Designing a minibinder against a conserved domain protein

The target is a conserved domain protein from Pseudomonadota.

Target sequence: MTKVQYSFAQLGESEIFEPYLSSELKKNSDLWKPTEFELPLNDPGLAAAFLTLIQPDAVFYVPRFSGRSFESKSANYLAALSQALETKEALLVSWLQPEESIPPFISCEHLLIRLPEVFYCSSTKNLITDWIDKILSRKRITVSGNKPLRLIGRHLLVQMTVAAALKCLANPGFDGVYKLAANGETSLFELVSFIHSTLARLLPNHKLAKLSFAEEEPVPLSEEFDTSFMENFNVILPGWRTGVEETIVAFLVHRKLF

Starting binder sequence: SKKIEEAEKIVEKMMKVIEKLIKSDKIDEEGIEEIIELIEELKEIYDEESADILMDILMKYVESKKSEYLNVLKVMLKFLKKRIKKKEEREKKE

All structures and mutation effects here are computed, not measured.

We begin with E49I+R90D, and predicted binding holds. Binder Glu49, on helix 3, packs against target Thr52 and forms a salt bridge with target Lys88, whereas isoleucine only grazes Thr52. On helix 4, Asp90 gives up the arginine's salt bridge to target Asp30. Both bridges therefore seem dispensable. The starting design remains the parent sequence, the best so far, on which the next round builds.

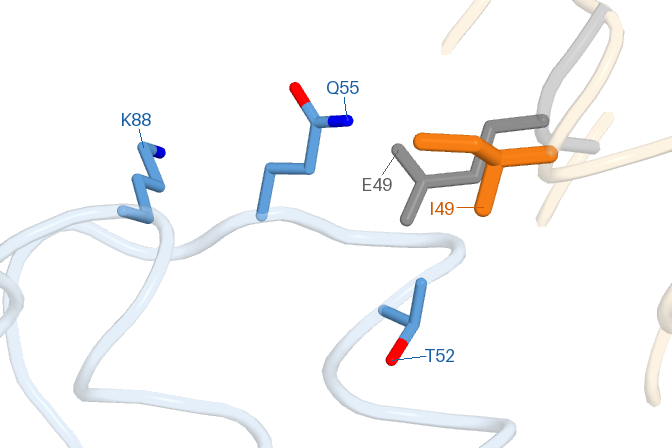
E49I near target Thr52, Gln55 and Lys88, with the old side chain gray, the new one orange and target residues blue. The close-ups each come from a single predicted structure, whose polar contacts are dashed; the text goes by what most predictions agree on, which may be fewer bonds.

Next, I53A+F79M is evaluated, and the prediction is unfavorable. Binder Ile53 rests on target Ala49, Thr52 and Leu53, while binder Phe79 lies against target Pro34, Glu38 and Phe50. The variant cannot be placed on the target with confidence, so we have no new contacts to read and cannot divide the blame. Neither mutation is kept.

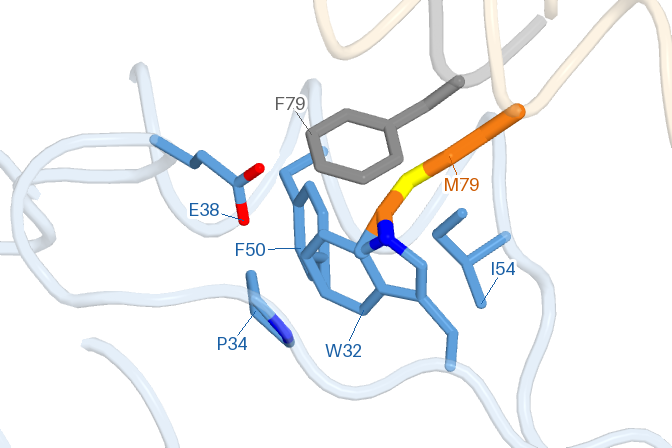
F79M beside target Trp32, Pro34, Glu38, Phe50 and Ile54.

The R83K variant is predicted to engage the target more strongly than the parent sequence. Like arginine, lysine at this helix 4 position packs against target Trp32 and Ile54, but it adds a hydrogen bond to the backbone of target Leu53. Its slimmer tip may fit this spot more comfortably. Lys83 is carried forward.

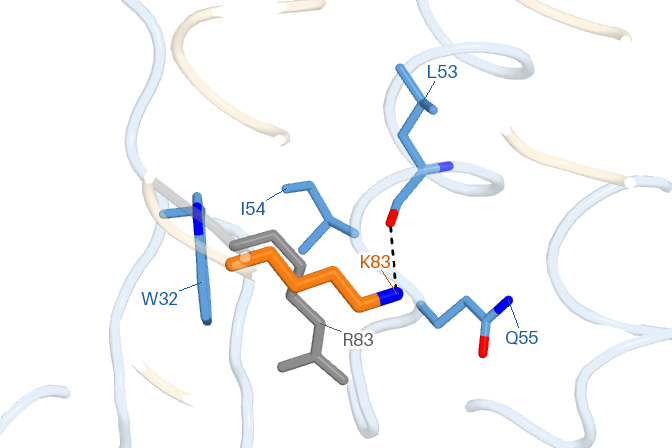
R83K among target Trp32, Leu53, Ile54 and Gln55.

For N71R+V75F, the computed call is better. Binder Asn71 has no lasting contact, but the longer arginine reaches target Phe37, packing on it and hydrogen bonding to its backbone. One helical turn along, Phe75 keeps the valine's contact with target Glu38 and adds Phe37. Greater reach toward this target loop plausibly helps, though the credit belongs to the pair. Both join the parent sequence.

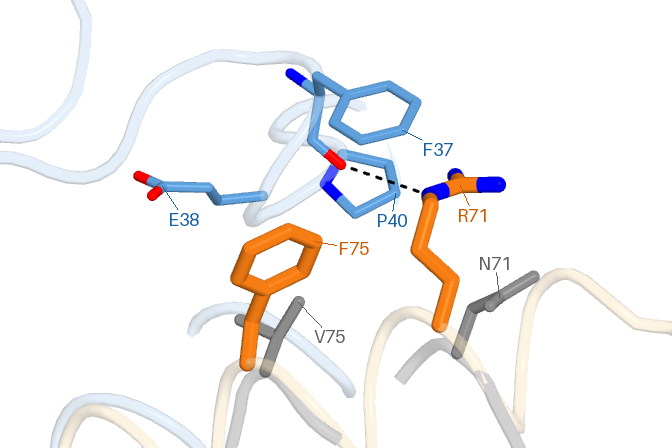
V75F and N71R with target Phe37, Glu38 and Pro40.

So, I53M+F75R+M76L+K78I versus the parent sequence: the variant is predicted to bind far more weakly. Binder Arg75 touches target Glu38 but not Phe37, and binder Arg71 loses its hold on Phe37 too. Met53 lets go of target Thr52, Leu76 trades target Phe50 for Leu46, and position 78 makes no steady contact either way. Releasing the loop is a likely cost, but four mutations obscure the cause. We discard them.

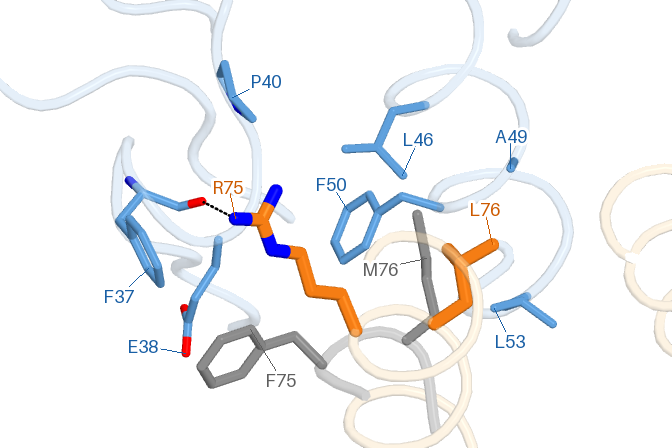
M76L and F75R with target Phe37, Glu38, Pro40, Leu46, Ala49, Phe50 and Leu53.

With E49R+L80D, predicted binding worsens sharply. Binder Arg49 keeps a hydrogen bond to target Gln55 but loses Thr52 and the Lys88 bridge. Binder Leu80 packs on target Leu53, which aspartate scarcely reaches, and binder Lys83 loses its backbone hydrogen bond. Since round one tolerates losing the bridge, suspicion falls on placing a carboxylate beside a hydrophobic surface. The parent sequence stands.

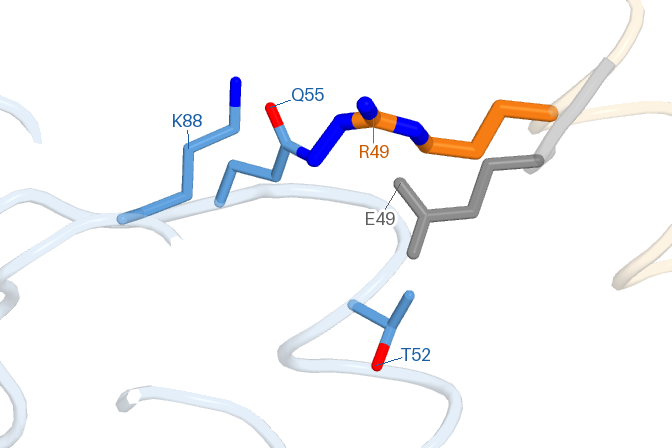
E49R near target Thr52, Gln55 and Lys88.

L77I+F79S is evaluated next, and the prediction is favorable. Binder position 77 has no steady target contact with either side chain. Phe79 touches target Trp32, Pro34, Glu38 and Phe50, while serine touches only Trp32, so these contacts do not explain the gain. One possibility is that serine makes room for binder Phe75, which now lies against target Pro34, Glu38, Leu39 and Phe50. Both mutations are adopted.

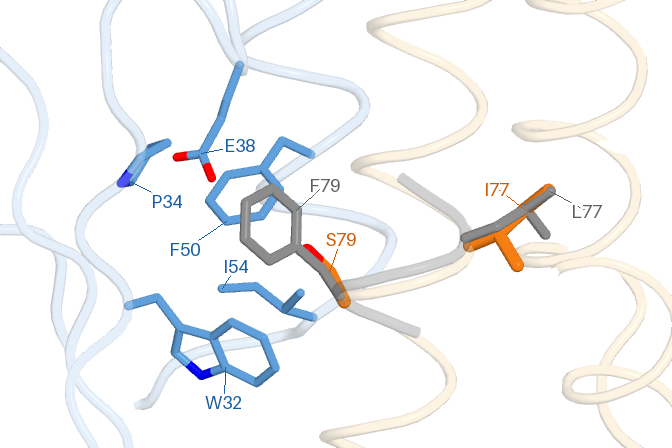
F79S and L77I with target Trp32, Pro34, Glu38, Phe50 and Ile54.

The F75W+M76H variant is modelled as engaging the target less strongly than the parent sequence. Binder Trp75 keeps the phenylalanine's partners and adds target Trp32. His76 hydrogen bonds to the backbone of target Phe50 but gives up the methionine's contact with target Ala49, and binder Arg71 loses its backbone hydrogen bond. The new contacts may not repay the cost of a bulkier ring and a polar group on a nonpolar patch. Neither mutation stays.

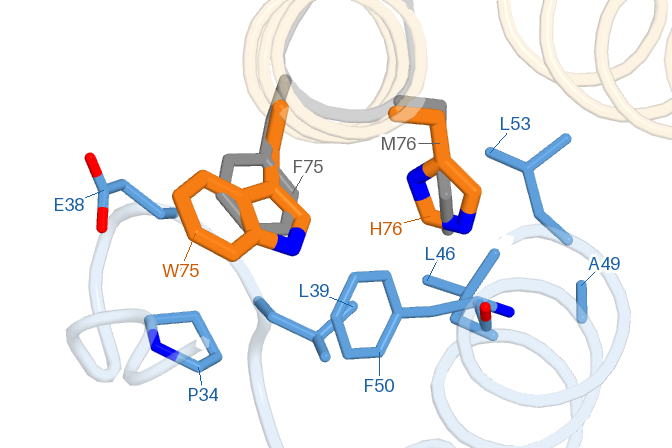
F75W and M76H with target Pro34, Glu38, Leu39, Leu46, Ala49, Phe50 and Leu53.

For E49R+F75H+S79G+K83L, the computed call is worse. On the target, Arg49 loses Lys88, His75 loses Leu39, and Gly79 only brushes Trp32. Binder Leu83 retains the lysine's packing, but its side chain cannot donate a hydrogen bond to the target backbone. Glycine also tends to destabilize a helix. Several losses may add up here, and we keep the parent sequence.

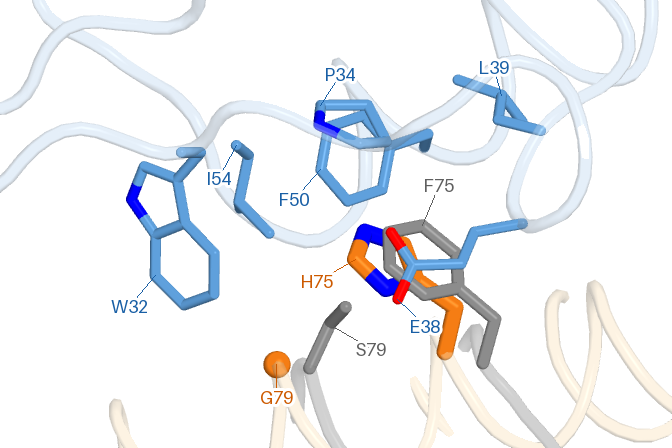
F75H and S79G with target Trp32, Pro34, Glu38, Leu39, Phe50 and Ile54.

Comparing V72T+L80I+K83R+R90V with the parent sequence, the variant is expected to bind more weakly. Binder Thr72 exchanges packing on target Pro40 for a hydrogen bond to the backbone of target Glu38. Ile80 still meets target Leu53, and Val90 drops the bridge to target Asp30. Arg83 keeps the backbone hydrogen bond and adds one to target Gln55, but leaves Trp32. The result agrees with the earlier preference for lysine and suggests that this backbone bond alone cannot explain it. Nothing is retained.

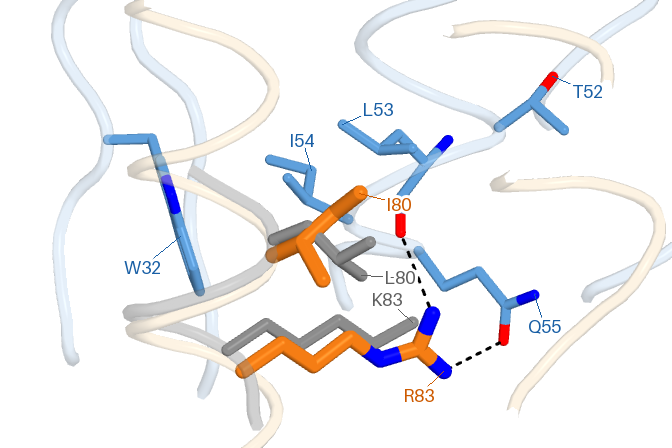
K83R and L80I with target Trp32, Thr52, Leu53, Ile54 and Gln55.

With E49Q+I53A+M76L+L80F, predicted binding improves. Binder Gln49 loses the salt bridge and only skims the target. Ala53 withdraws from target Leu53, Leu76 leaves target Ala49 but holds Phe50 and Leu53, and Phe80 packs on Leu53 as leucine does. Meanwhile, binder Leu54 reaches target Leu53, and binder Ile57 reaches target Leu46 and Ala49. Perhaps the small alanine lets helix 3 settle closer. Note that I53A and M76L each appear earlier in a losing combination, so context matters. All four enter the parent sequence.

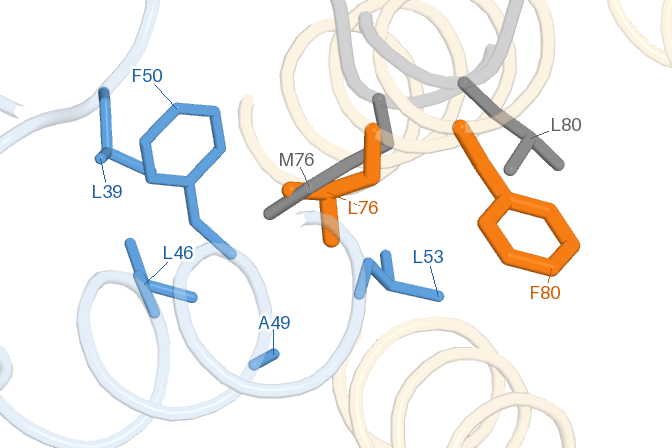
M76L and L80F with target Leu39, Leu46, Ala49, Phe50 and Leu53.

We then evaluate R71E+F75V, and the prediction is unfavorable. Binder Glu71 loses both the packing and the hydrogen bond at target Phe37; unlike arginine, it cannot donate to a backbone carbonyl. Val75 keeps target Glu38 but falls short of Pro34 and Phe50. This supports round four's suggestion that the pair anchors the loop, so Arg71 and Phe75 remain.

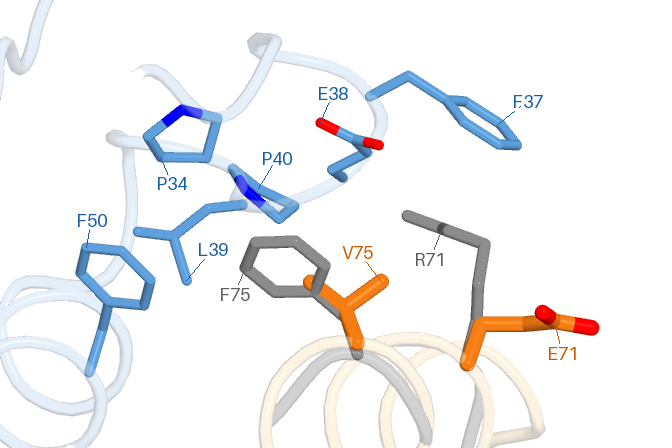
F75V and R71E with target Pro34, Phe37, Glu38, Leu39, Pro40 and Phe50.

The L54I+V72A+L76P+F80Y variant is predicted to engage the target far less strongly than the parent sequence. Binder Ile54 and Tyr80 both preserve contact with target Leu53, but Pro76 loses it and Ala72 loses target Pro40. Proline lacks the backbone NH a helix needs, and it may distort helix 4, where Arg71, Ser79 and Lys83 also shed contacts. The set is dropped.

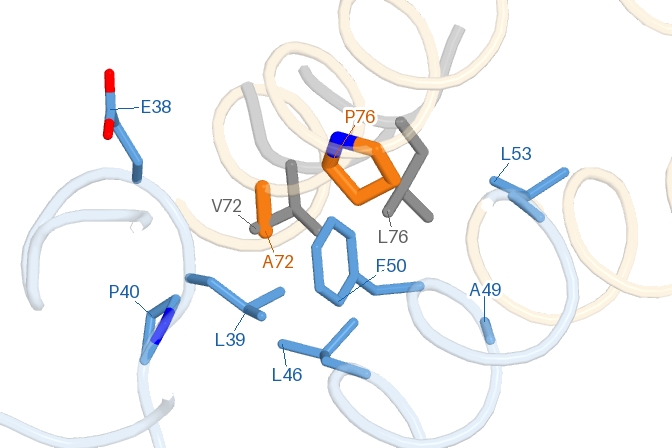
V72A and L76P with target Glu38, Leu39, Pro40, Leu46, Ala49, Phe50 and Leu53.

For K60R, the computed call is no difference. On binder helix 3, either side chain forms a salt bridge with target Asp43 and packs on target Leu46. A long, positive residue seems to serve in either form, and Lys60 stays.

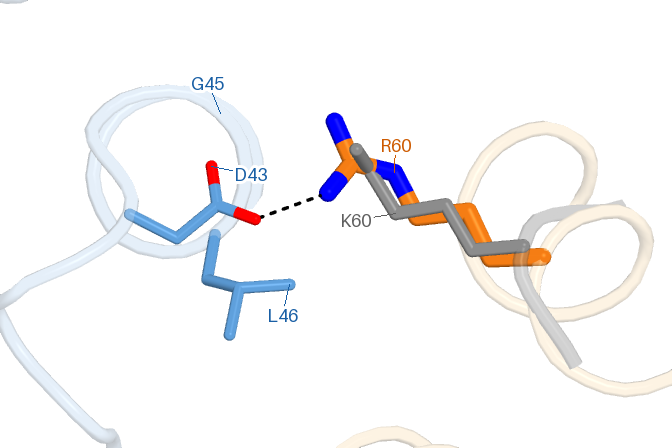
K60R near target Asp43, Gly45 and Leu46.

So, V72Y versus the parent sequence: they are predicted to bind about equally. Tyrosine touches target Pro40 and Leu46 just as valine does, while binder Tyr69 loses Leu46. There appears to be room for a ring but no net reward, and we keep Val72.

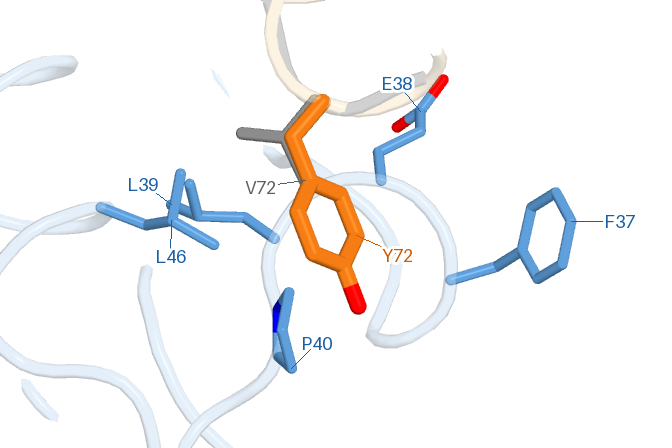
V72Y with target Phe37, Glu38, Leu39, Pro40 and Leu46.

With M14I+Q49E, predicted binding holds. Binder position 14, on helix 1, has no steady target contact before or after. Glu49 restores the bridge to target Lys88, again suggesting that this bridge matters little. The parent sequence is unchanged.

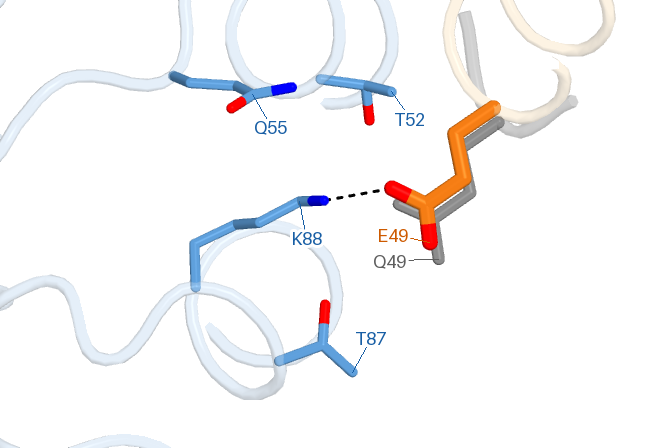
Q49E near target Thr52, Gln55, Thr87 and Lys88.

The best design overall comes from round eleven and carries E49Q+I53A+N71R+V75F+M76L+L77I+F79S+L80F+R83K. It has a confidently modelled interface and is predicted to bind far better than the start.

Final binder sequence: SKKIEEAEKIVEKMMKVIEKLIKSDKIDEEGIEEIIELIEELKEIYDEQSADALMDILMKYVESKKSEYLRVLKFLIKSFKKKIKKKEEREKKE

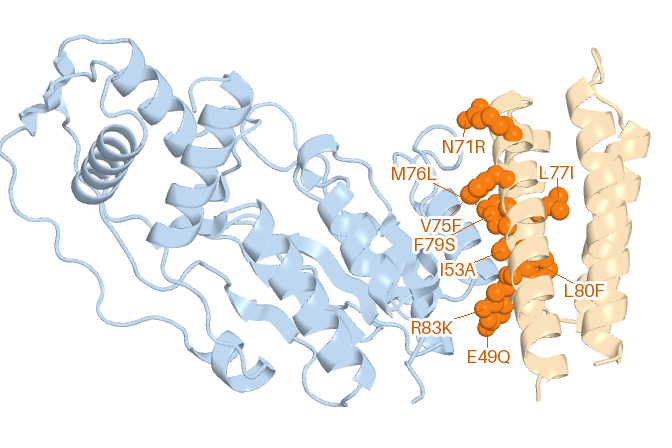
The whole final complex, with the target pale blue, the binder pale orange and side chains that differ from the start as orange spheres.

What does this target want? The predictions favor nonpolar cover for target Leu46, Ala49, Phe50 and Leu53, supplied by binder Leu54, Ile57, Tyr69, Val72, Leu76 and Phe80, with small residues at 53 and 79 in this setting. They favor Arg71 and Phe75 against the target loop from Pro34 to Glu38, and lysine at 83 to pack on target Trp32 and Ile54 while hydrogen bonding to the nearby backbone, at Ile54 in the final model. Lysine or arginine at binder 60 pairs with target Asp43, whereas the bridges to target Asp30 and Lys88 look optional. Judging from combined mutations, the predictions argue against charge at binder 80, proline or histidine at 76, glycine at 79, and replacing Arg71 or Phe75.